# Mutating a minibinder against a Dehalococcoidia VOC domain protein

The target was a VOC domain-containing protein from a Dehalococcoidia bacterium.

Target sequence: MGRGRICRNRAASLWSEDRRGTVTEIRPCFAAFHVEDLEASARFYRDGLGIDLKPNDDPRHEEISWHDPYFHFALFPKEAPREPSLGLFVEDLDVAHERLVGMGAQVDREPYVAPWGREARYLDPDGNLISITERKTHRTQGQ

Starting binder: SEEAEEIVEEVREVAEELLSSEGVSSIAKGYARLAQKVLSEYEESGGSEEPLDQLENLKYRLLRALAQFEESLAAQ

All structures and outcomes here were predicted by computer and judged at the binding interface, not measured.

## 1. R61Y

R61Y, in the binder's third helix, was predicted to bind better and became the baseline. The arginine had hydrogen-bonded to the backbone of target C29 and Y70 and rested against C29 and H72. Tyrosine kept the C29 bond and packed against F71 and H72, suggesting that this aromatic patch suits a ring with a polar tip. Contacts shifted elsewhere too: the binder gained hydrogen bonds to target N56 and lost those to H138.

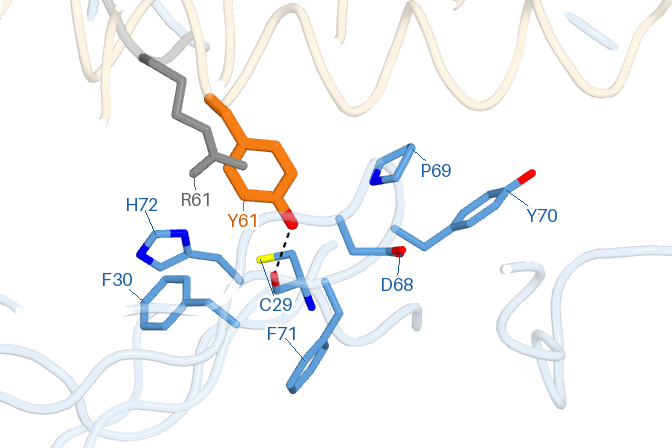
R61Y, with the old side chain in gray, the new one in orange, and target residues including C29, F71 and H72 in blue. Only one of the repeated predictions is pictured each time, with dashes for its possible hydrogen bonds; some don't hold up in repeat predictions, and the text doesn't count them.

## 2. A67M

With A67M, computed binding held about level, so the baseline stayed. Alanine, late in helix 3, already touched target W116. Methionine reached P115 as well, but the extra nonpolar contact apparently added little.

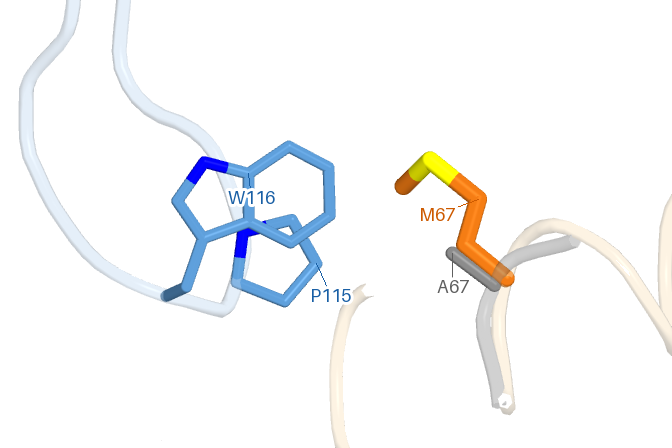
A67M beside target P115 and W116.

## 3. Y31V + Q54E + Y60D

Computed binding fell sharply for Y31V + Q54E + Y60D, and the mutant was dropped. It could not be placed on the target with confidence, so only the old contacts offer clues. Binder Y31 had lain against target H67 and H72, Q54 against P69 and Y70, and Y60 against C29, F89, W116 and T133. Removing two aromatic rings while adding two acids probably cost too much packing, though no single mutation can be blamed.

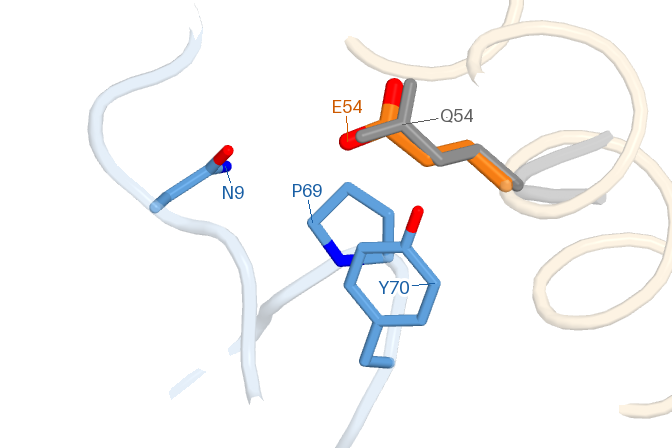
Q54E overlaid on the baseline's pose, near target P69 and Y70.

## 4. Y60E

Y60E alone was predicted to bind worse. Glutamate still touched target F89 and W116, but gave up the tyrosine's contacts with C29 and T133 and put a negative charge near target E119. This largely nonpolar site seems to favor a broad, uncharged ring, and the baseline kept its tyrosine.

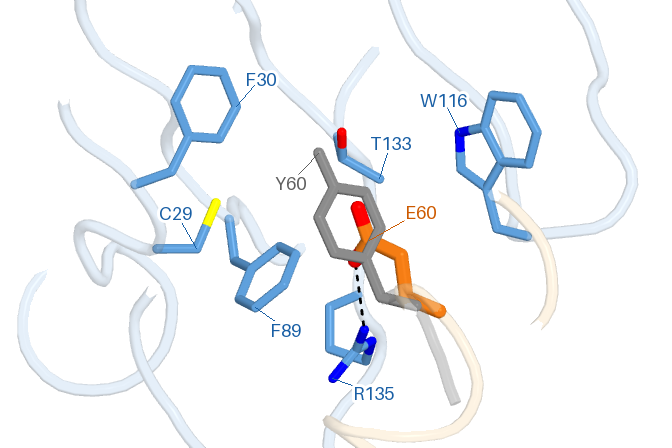
Y60E among target C29, F89, W116 and T133.

## 5. N57T

N57T made no real difference to computed binding and was not kept. The helix 3 asparagine had hydrogen-bonded to target R135 and the backbone of P69. Threonine preserved the R135 bond and traded the other for packing on P69 and Y70, apparently an even exchange.

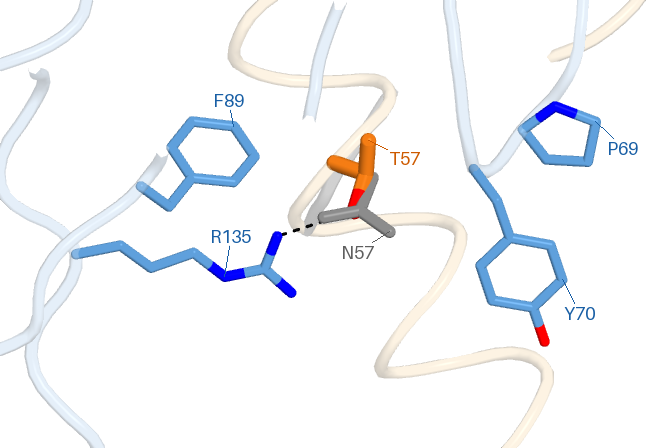
N57T with target P69, Y70 and R135.

## 6. E41I + Q54E + E56L

E41I + Q54E + E56L was predicted to bind about as well as the baseline, which stayed in place. Position 41, in helix 2, had no lasting target contact with either side chain. In helix 3, E54 lay against target P69 and Y70 as glutamine had, while L56 still touched R135 but could not form the glutamate's salt bridge. That bridge may have been dispensable, or other changes may have offset its loss.

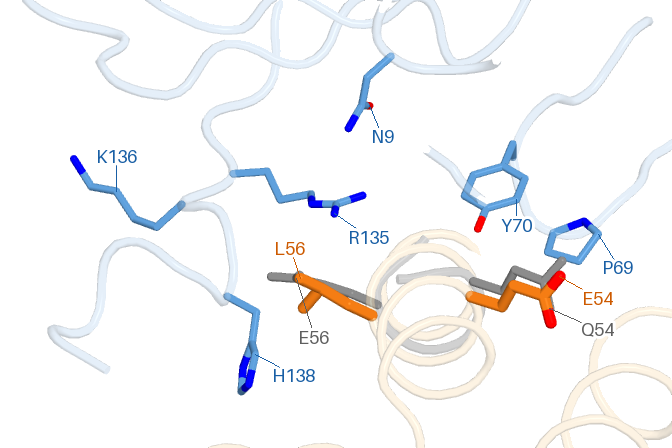
E56L and Q54E near target P69, Y70 and R135.

## 7. S25D

Computed binding went up with S25D, making it the new baseline. In the loop just before helix 2, serine had hydrogen-bonded to target N56. Aspartate kept that bond and added packing against the same residue. A closer fit may have outweighed its proximity to the like-charged target D58, though a few polar contacts were lost elsewhere, and the contacts explain the gain only partly.

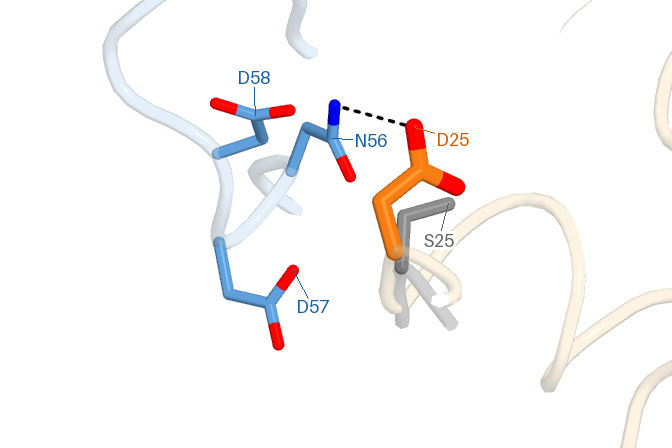
S25D beside target N56, D57 and D58.

## 8. D25T

D25T sent computed binding down, so aspartate stayed. Threonine both bonded to and packed against target N56, and it removed the charge near D58. However, neighboring binder S26 lost its hydrogen bonds to N56. Since aspartate outperformed both serine and threonine, it may be better at positioning the start of helix 2 against this target loop.

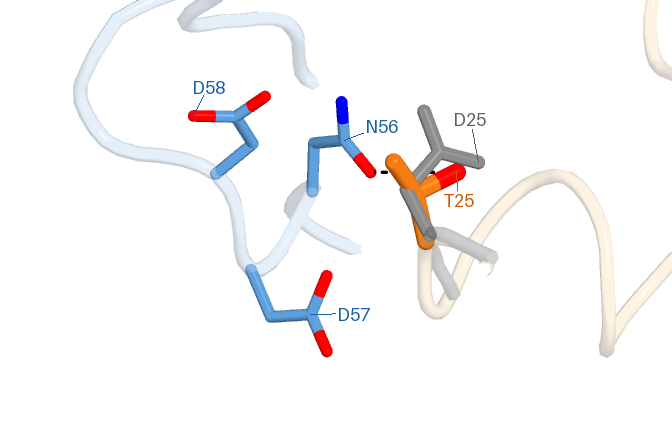
D25T next to target N56, D57 and D58.

## 9. F69Y

For F69Y, predicted binding was essentially unchanged, and the mutation was left behind. Neither ring made steady contact with the target from this spot in helix 3, so the added hydroxyl had no evident partner.

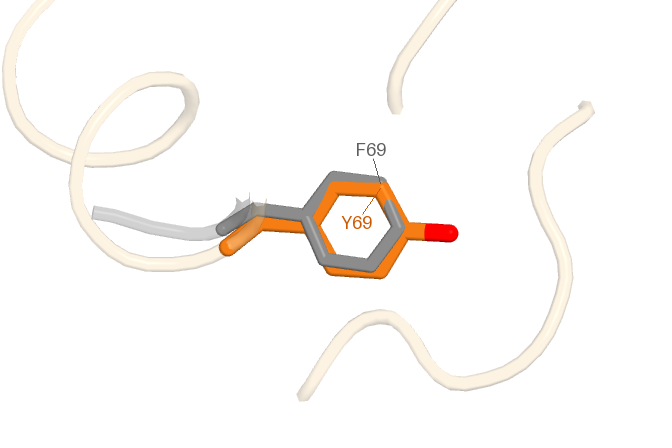
F69Y, with no target residue close enough to draw.

## 10. G30S + L62A + L63K

G30S + L62A + L63K was predicted to bind better, and all three mutations entered the baseline. In helix 2, glycine had only grazed target H67, whereas serine hydrogen-bonded to it. Position 62 stayed clear of the target, and K63 packed on P115 and W116 as leucine had, presumably through its hydrocarbon stem.

Binder D53 also gained salt bridges to target R27 and R135, while binder I27 lost its contact with H67. The new serine bond is a plausible contributor, but none of the three mutations was tested alone.

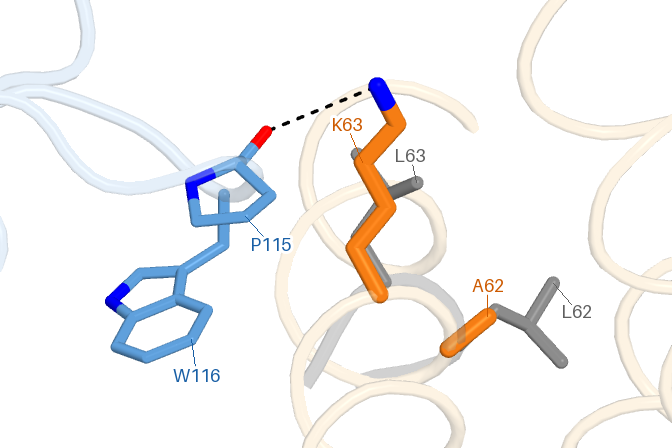
L63K and L62A, with target P115 and W116.

## 11. I27R

Computed binding dropped steeply with I27R, which was discarded. Near the start of helix 2, isoleucine had packed against target N56 and E63 while its backbone hydrogen-bonded to N56. Arginine lost that bond and the E63 contact, touching N56 and H72 instead. Binder D25 and S26 also lost bonds to N56, and D25 ended up against the acidic target D57 and D58. The long, charged side chain seems to have unsettled this whole corner.

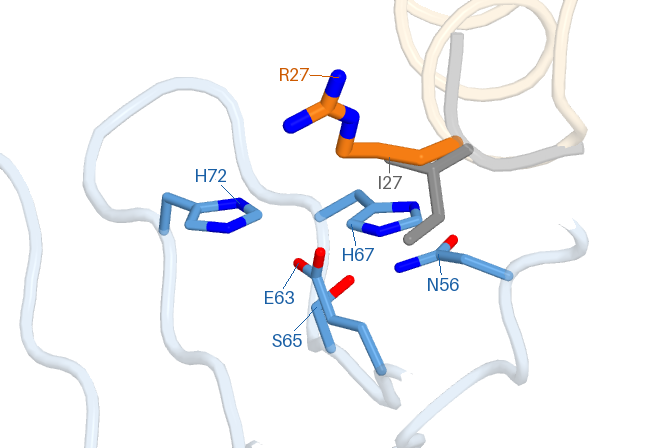
I27R among target N56, E63, H67 and H72.

## 12. I27Y

The I27Y mutant was predicted to bind worse, leaving the baseline as it was. Tyrosine retained the backbone bond and packing with target N56 and reached H67 and H72, but no longer touched E63. Farther away, binder E56 lost its salt bridge to target R135. Touching more residues apparently did not replace the isoleucine's fit.

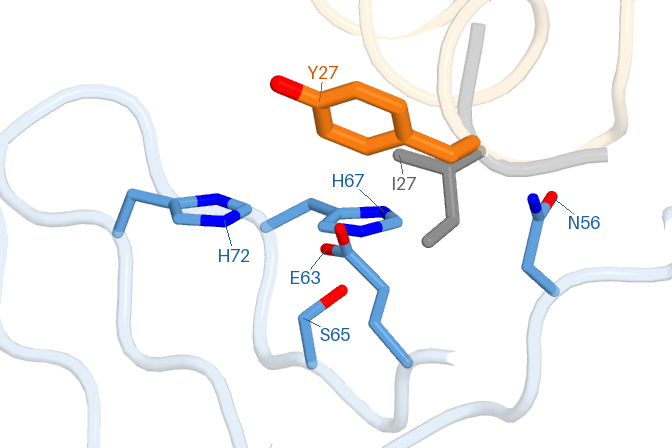
I27Y with target N56, E63, H67 and H72.

## 13. I27M

I27M lowered computed binding and was set aside. The backbone bond to target N56 survived, but methionine packed on H72 in place of N56 and E63, and the salt bridge from binder E56 to target R135 again disappeared. A flexible nonpolar chain seemed a poor substitute for a compact, branched one.

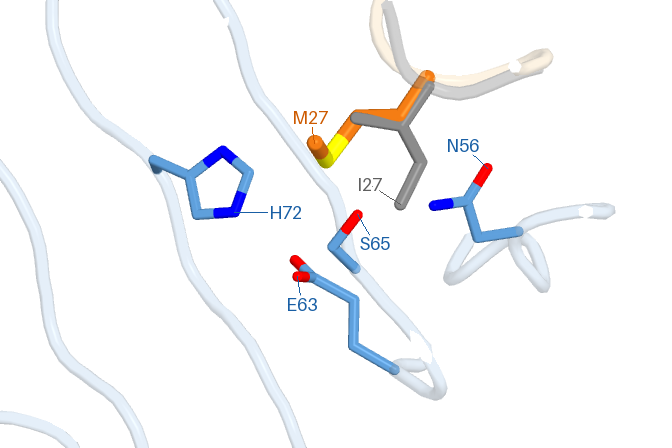
I27M near target N56, E63 and H72.

## 14. Y31I

Y31I was predicted to bind far worse and was not carried forward. No reliable binding pose emerged. The helix 2 tyrosine had packed against target H67 and H72 and hydrogen-bonded to H72, and isoleucine offers neither a flat ring nor a hydroxyl. This suggests that losing Y31 could by itself have been enough to undo mutant 3.

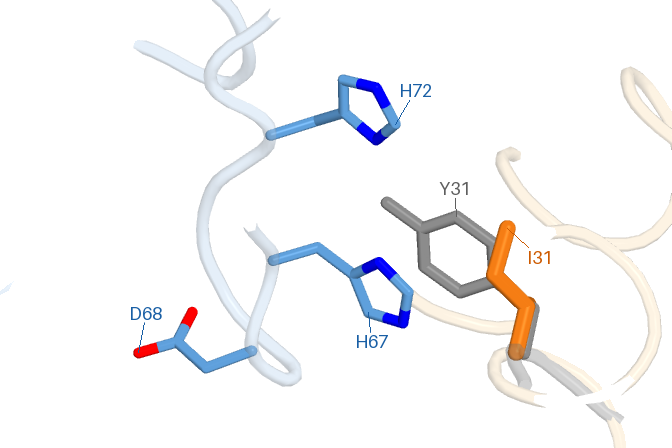
Y31I overlaid on the baseline's pose, beside target H67, D68 and H72.

## 15. I27F + E56S + Y61F

With I27F + E56S + Y61F, computed binding went down a long way, and the baseline stood. F27 touched a broad stretch of the target, including N56, E63, S65 and H67, while binder S26 lost a backbone bond to N56. S56 gave up the glutamate's salt bridges to target R135 and R139. F61 remained in the aromatic patch but, lacking a hydroxyl, lost the bonds to the backbone of target C29 and Y70. The added packing probably could not repay these polar losses, though the three effects cannot be separated.

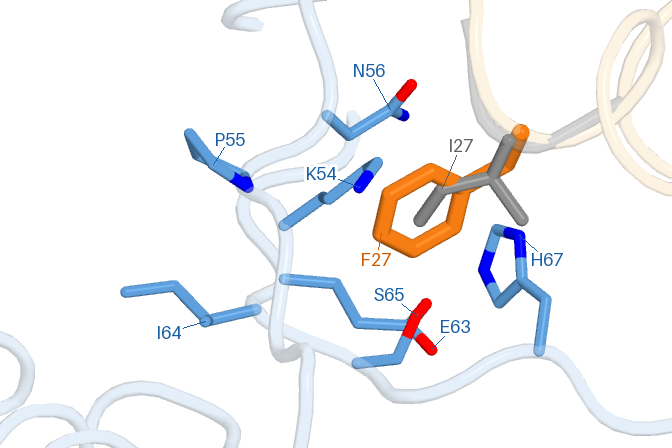
I27F against target N56, E63, S65 and H67.

## 16. I27L

I27L was predicted to bind worse, so isoleucine remained. Leucine touched target N56 and H72 but lost the E63 contact and the backbone bond to N56. The two side chains are isomers, which points to shape: branching close to the backbone probably fits this spot better.

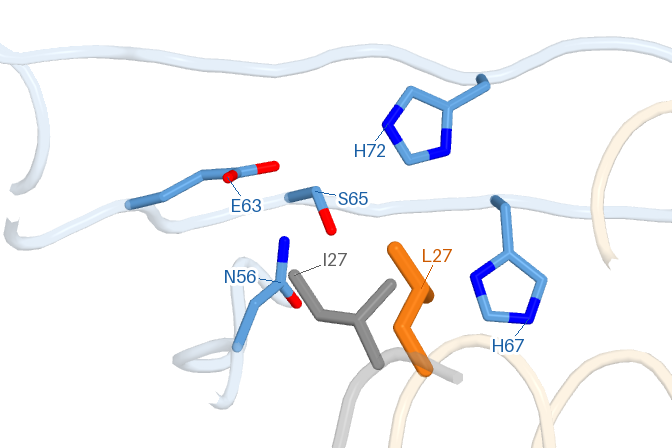
I27L among target N56, E63 and H72.

## What the predictions favor

The best design was mutant 10, carrying S25D + G30S + R61Y + L62A + L63K. It had a confidently modelled interface and was predicted to bind far better than the starting binder.

Final binder: SEEAEEIVEEVREVAEELLSSEGVDSIAKSYARLAQKVLSEYEESGGSEEPLDQLENLKYYAKRALAQFEESLAAQ

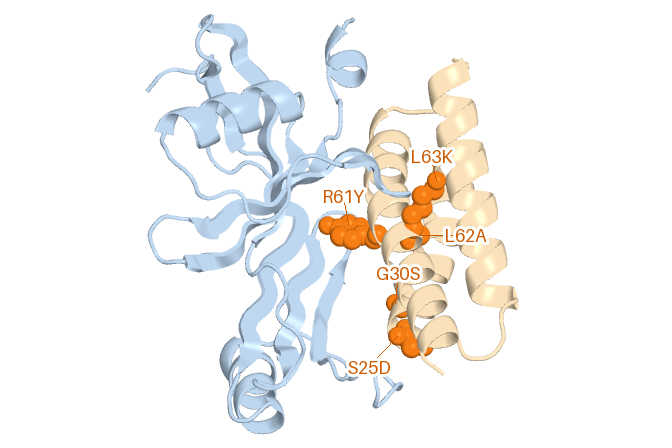
The final complex, with the target in pale blue, the binder in pale orange, and the side chains that differ from the start as orange spheres.

The predictions favor three binder tyrosines: Y31 against target H67 and H72, Y60 on the surface formed by C29, F89, W116 and T133, and Y61 beside F71, with a polar tip that can reach the target's backbone. Around target N56, they favor aspartate at binder position 25 and isoleucine at 27, with the hydrogen bonds from S26 intact. Every single substitution at 27 lost contact with target E63 and lowered computed binding.

A small hydrogen-bonding residue at 30 and acids at 53 and 56, facing the target's arginines, accompanied the best design, although their separate contributions are unknown. Binder positions 57, 67 and 69 tolerated the replacements tried, without gaining from them.

The changes to avoid are an acid at 60, an aliphatic side chain at 31, and above all arginine among the options tested singly at 27. On this target, the predictions rewarded a good fit with preserved hydrogen bonds more than simply touching extra residues.